Target, the NADH:ubiquinone oxidoreductase intermediate-associated protein 30 domain-containing protein from Paracoccaceae: MAGSHRPRPWPRPVLPSHQRDLDAVILDDGILEDGRGADLRAATGAEWRCVSDTVMGGVSSGQLRRTADALHLSGTVSLENNGGFVQMALPLAPRGQMLDATRFNALRLTVRGNDADYNLHLRSADMTAVWQSWRATFHAFPEWQEITLPFSQFTPHRTALAFDPSRLTRLGLVAIGQVMVVDLHLARLEFLRV

Starting minibinder: SKEELKKRFIKLAERMGEAYELNFEAFYDYNFESPDTPEGLKEKLNFLEKFRESKSELEKLEGVENLEEFVEEFMDFLDDVYDFYEEKLNQ

This is the structural model for those sequences.
Amino acid sequence: MAGSHRPRPWPRPVLPSHQRDLDAVILDDGILEDGRGADLRAATGAEWRCVSDTVMGGVSSGQLRRTADALHLSGTVSLENNGGFVQMALPLAPRGQMLDATRFNALRLTVRGNDADYNLHLRSADMTAVWQSWRATFHAFPEWQEITLPFSQFTPHRTALAFDPSRLTRLGLVAIGQVMVVDLHLARLEFLRV
Amino acid sequence: SKEELKKRFIKLAERMGEAYELNFEAFYDYNFESPDTPEGLKEKLNFLEKFRESKSELEKLEGVENLEEFVEEFMDFLDDVYDFYEEKLNQ
């Protein structure tokens, strides 16, 4: 029976050595997704969601499902009706808390796809507007690849805030900004130090 | 005023949650940052009419407290944005 797998519990809070915020949590092994969860549950116990522009009137289509090998994001991006995205999104901490990822300096993805560019978006509790993020682009080759995105490669979107991994709240893997077929497989996602 | 509508939108967006940040950006840019030429206003009115037809997508949101109340507030907001631009077009 497939529905009985239990996700990992959220990490217990630990005070950071620099004492920035008592609501911050840490993730000892850095693992966000390991391919072992049931349905859309990540290794942290959080749930992946597929989000597209249809909520605001767009006509892109997207679905997210767990396969034997991966989480599979599929669909199409359309620019009609002021839309233009499909994403899979993951909370990085329980509601009201944030992830202190300062012990790491990079994210690593094990992915394959349709030979197209995708984006990784990060949000922080320090962001004051809902559309602000830090972003990095990666290419999803047809063959499985292990891709490392150093924190230094993330660039600000509509914010003057410098990248700071101490108060992260959400991560997204996003197809955006052009008409495209979405076909992205994610087998593993983790923070690490390189 | 437009500034009051922007503030109302931001409060509604905060209730929907961070998973929808791209949806908020698209709506905000189109309705509040694009030009208010007569052609632009007509396009905005048409968009808002079509968005009202998508009420069922708002009703499917996950993680929104008091979703029925939220949807009614958002629909009222859309009506106010429509009325604002309709009045502006008729000047």

All structures and binding outcomes here were computed, not measured.

## A19E and E62W

Binder loop residue A19 lay against target R170, and E62 formed a salt bridge with target R49. With A19E and E62W, predicted affinity stayed about level with the start. E19 paired with both arginines, while W62 gave up R49 and hydrogen-bonded to the backbone of target V55, so gains and losses may have cancelled.

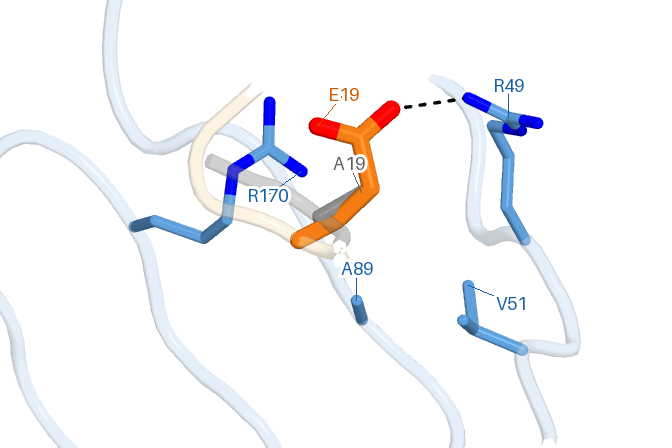
A19E beside target R49, V51 and R170, with the old side chain gray, the new one orange and target residues blue. In every panel, a dashed line is a polar contact in that particular model; some don't hold up in repeat predictions, and the text doesn't count them.

## L22N and Y30K

In binder helix 2, L22 touched target F85, H121 and I176, and Y30 touched target N82. With L22N and Y30K, the modelled complex seemed about as tightly bound as the incumbent. N22 kept F85 and I176 but lost H121, and K30 still reached N82, which perhaps preserved enough packing.

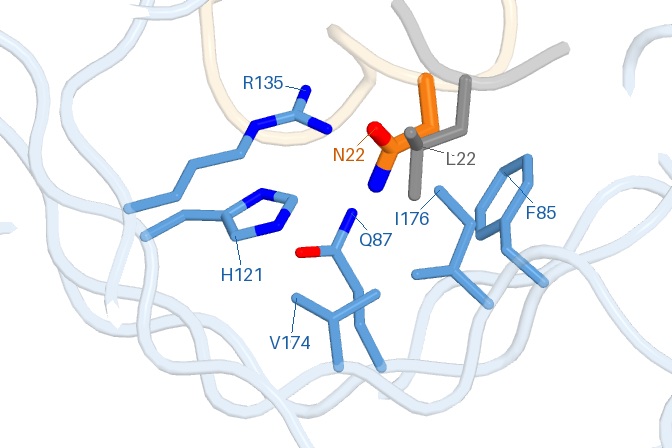
L22N among target F85, H121 and I176.

## A26Y and F27L

On the same helix, A26 grazed target N82 and F27 rested on target M56. A26Y with F27L moved predicted binding in neither direction. Y26 reached target G83 and F85, and L27 kept M56. Binder F9 and F74 lost M56, however, possibly offsetting the new packing.

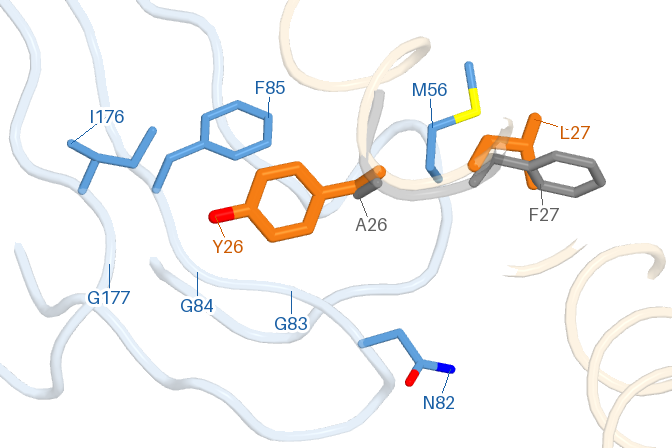
A26Y and F27L near target M56, N82, G83 and F85.

## L22S and Y30K

L22S shortened the binder side chain touching target F85, H121 and I176, while Y30K again replaced the ring against target N82. The binder's predicted hold loosened. The mutant could not be placed reliably on the target. Since Y30K had been tolerated alongside N22, serine was the likelier cause, perhaps being too small for this largely hydrophobic patch.

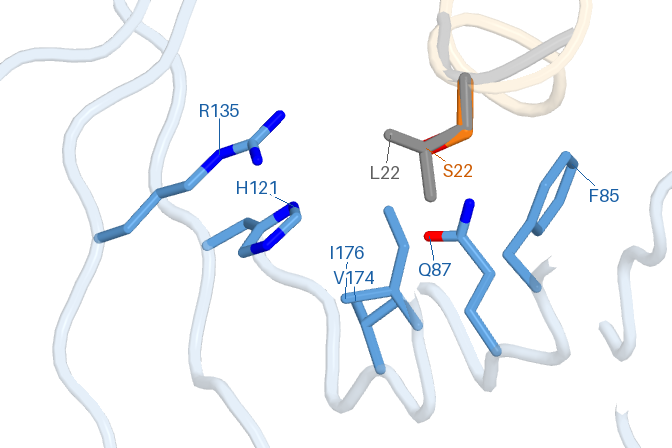
L22S with target F85, H121 and I176.

## E18Y and S54V

Binder loop residue E18 formed a salt bridge with target R123, hydrogen-bonded to T169 and touched R170; binder S54, in helix 3, had no consistent partner. The mutant with E18Y and S54V was predicted to bind about as tightly as the incumbent. Y18 lay across target A89, P91 and R170, apparently trading polar bonds for comparable packing. V54 only brushed target V55 and M56.

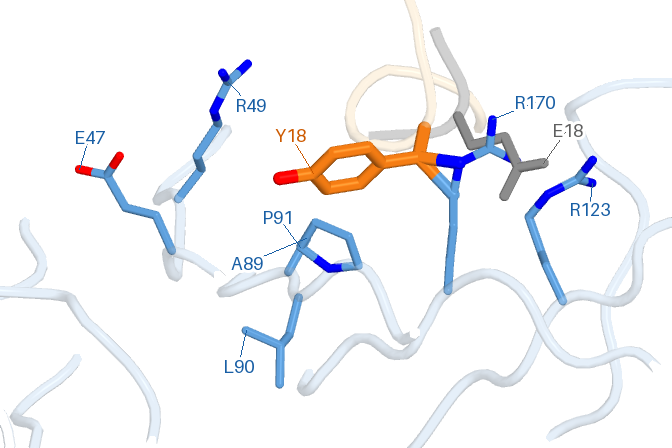
E18Y near target A89, P91, R123 and R170.

## Y30V

Y30V replaced the helix 2 tyrosine that leaned on target N82. Predicted affinity rose greatly, and this mutant became the incumbent. V30 still touched N82, and binder K50 now reached target N81. A compact, nonpolar side chain may have let this target loop settle closer, though the contacts alone did not explain so large a gain.

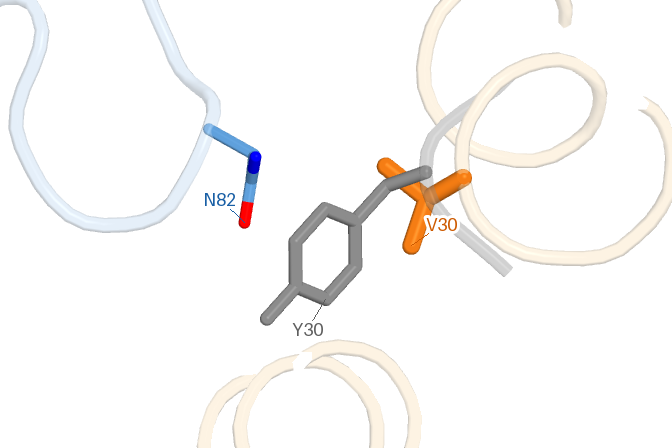
Y30V beside target N82.

## V30S

V30S put a small polar residue where the new valine met target N82. The complex seemed far more loosely bound in the prediction. No dependable binding geometry emerged. Smallness alone was apparently insufficient, and valine's nonpolar surface probably mattered.

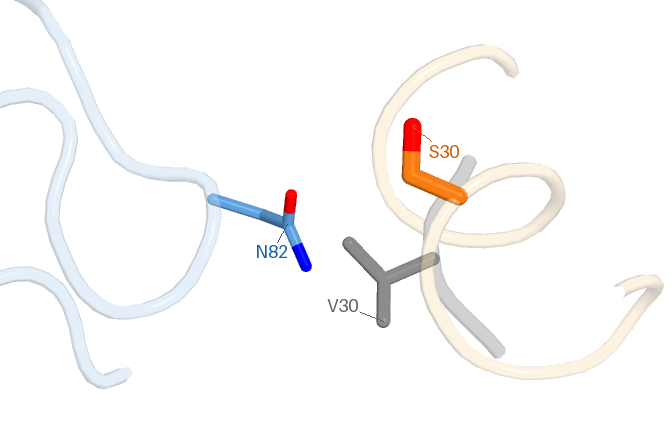
V30S beside target N82.

## L22F

L22F enlarged the binder leucine seated on target F85, H121 and I176. Predicted binding went down. F22 kept those partners and added target Q87 and V174, while binder E21 lost target R123. Despite touching more, the rigid ring may have fitted this strand surface less comfortably.

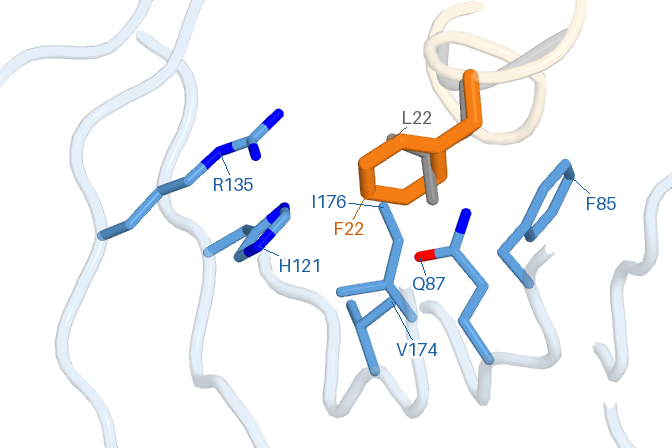
L22F among target F85, Q87, H121, V174 and I176.

## N23Y and E25K

In helix 2, N23 hydrogen-bonded to the backbone of target S52, and E25 formed salt bridges with target R135 and R158 and a hydrogen bond with H157. With N23Y and E25K, the computed hold loosened sharply. Both new residues still contacted the target, but those polar bonds vanished, and K25 put a positive charge near R158. Either change could have been responsible.

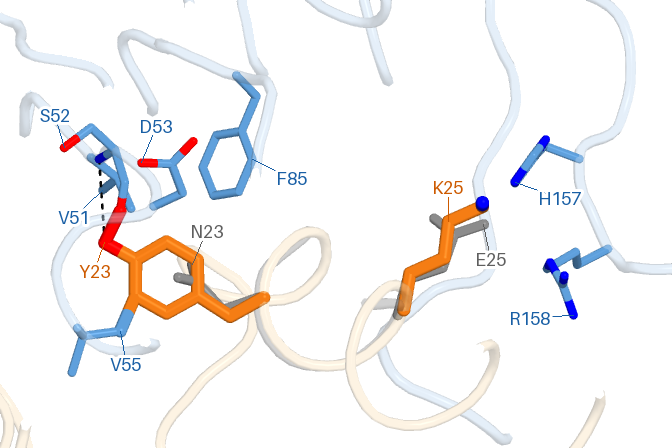
N23Y and E25K near target S52, F85, H157 and R158.

## Y28M and E57S

Binder Y28, in helix 2, lay against target W131; E57, in helix 3, hydrogen-bonded to target T54 and touched V55. The mutant with Y28M and E57S was predicted to bind far less tightly than the incumbent. Its placement was uncertain, so lost aromatic packing and a lost hydrogen bond were only possible explanations.

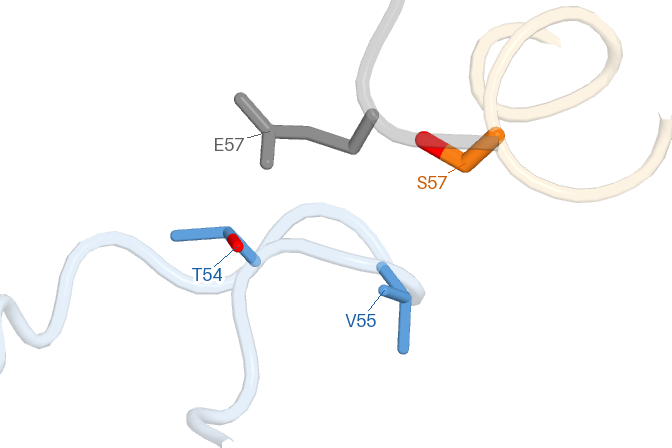
E57S beside target T54 and V55.

## L22F and V30R

L22F and V30R replaced the binder leucine on target F85, H121 and I176 and the valine on target N82. Predicted affinity fell steeply. Modelling gave no trustworthy arrangement of the pair. L22F alone had cost less, suggesting that a long, charged arginine at position 30 added to the damage.

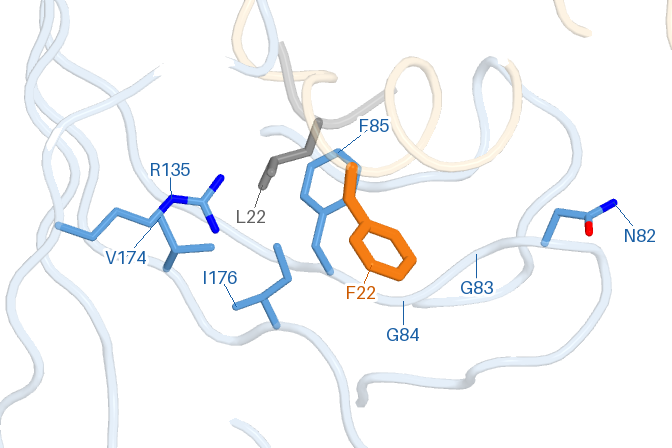
L22F near target F85, V174 and I176.

## A26Q and F51V

Binder A26 only skimmed target M56 and N82, while F51, in helix 3, pressed on M56. With A26Q and F51V, the modelled complex seemed more tightly bound, and both changes joined Y30V in the incumbent. Q26 hydrogen-bonded to the backbones of target M56 and N82, V51 kept M56, and binder M16 also reached it. Bridging these target loops or repacking around M56 could have helped; neither change was tested alone.

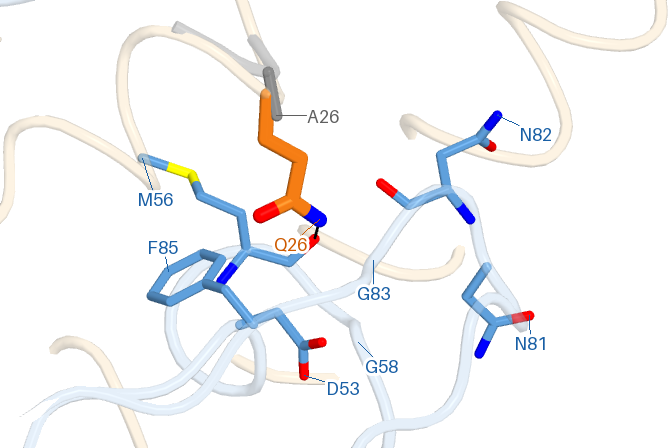
A26Q with target M56, N82 and F85.

## E14Q

E14Q removed a charge from binder helix 1, where E14 made only glancing contact with target V130. Predicted binding showed no clear shift, and the incumbent stayed. Q14 had no stable target contact, consistent with a peripheral position.

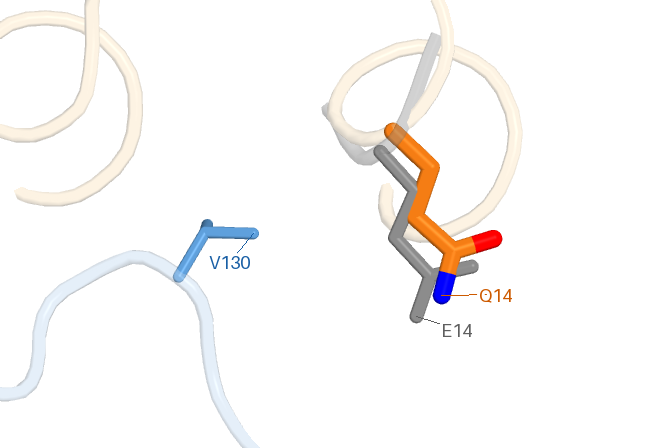
E14Q near target V130.

## Q26I and D29R

In helix 2, Q26 bonded to the backbones of target M56 and N82, and D29 paired with target R158. With Q26I and D29R, the predicted hold tightened, and both changes were kept. I26 nestled against target N82 and F85 without those hydrogen bonds, while R29 lost the salt bridge and scarcely reached N82. Hydrophobic packing may have outweighed the polar losses, but the two changes' contributions were not separated.

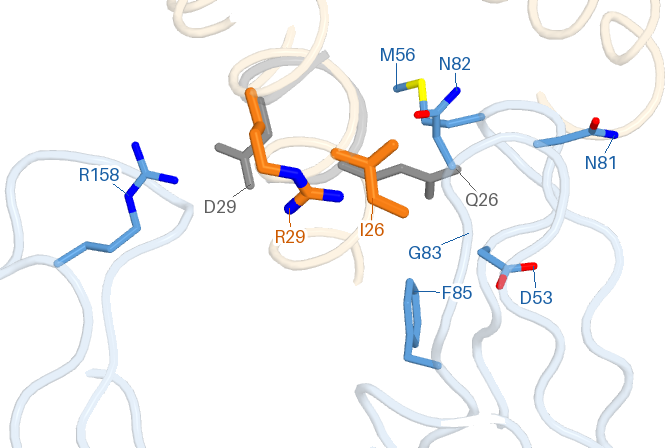
Q26I and D29R near target M56, N82, F85 and R158.

## A19D and N23Q

Binder A19 now only brushed target R49, V51, Q87 and R170; binder N23 bonded to the target S52 backbone and touched M56 and F85. The mutant with A19D and N23Q was predicted to bind less tightly than the incumbent. D19 formed salt bridges with R49 and R170, and Q23 kept the backbone bond. Binder Y20 and F74 lost target V55 and M56 respectively, so disturbed packing may have outweighed the added charge pairs.

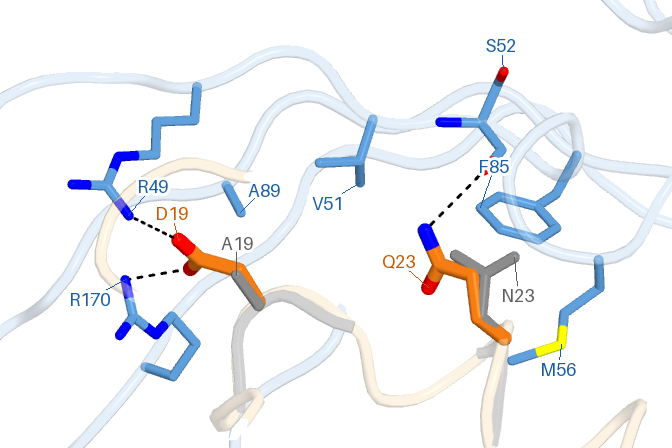
A19D and N23Q near target R49, S52, M56 and R170.

## The final design

The best design carried A26I, D29R, Y30V and F51V relative to the start. It was predicted to bind far better, with a confidently modelled interface.

Final sequence: SKEELKKRFIKLAERMGEAYELNFEIFYRVNFESPDTPEGLKEKLNFLEKVRESKSELEKLEGVENLEEFVEEFMDFLDDVYDFYEEKLNQ

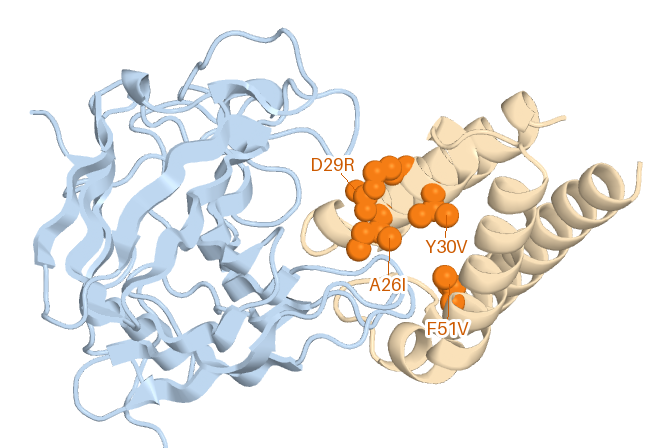
The final complex, with the target pale blue, the binder pale orange and side chains that differ from the start as orange spheres.

## What the predictions favored

Binder helix 2 carried most of the interface, and the predictions favored moderately sized aliphatic residues there: L22 against target F85, H121 and I176, I26 against target N82 and F85, and V30 against N82. Valine at 30 had the clearest support, whereas I26 and V51 each arrived with another change.

Around these, binder F27, F47, V51 and F74 gathered on target M56, and binder Y20, F24 and Y28 covered target V55, V130 and W131 respectively. Acidic residues met the target's arginines: E18 with R123, E25 with R135 and R158, E33 with R158, and E62 with R49. E18 and E62 appeared replaceable. Paired changes argued for keeping N23 and E57 for their hydrogen bonds, an acid at 25 and an aromatic ring at 28.

The predictions disfavored serine or phenylalanine at binder position 22, and tyrosine, serine and probably arginine at 30. Extra salt bridges from position 19 brought no net gain in either mutant that had them. Overall, a close fit of suitably sized side chains seemed to matter more than added bulk or charge pairs.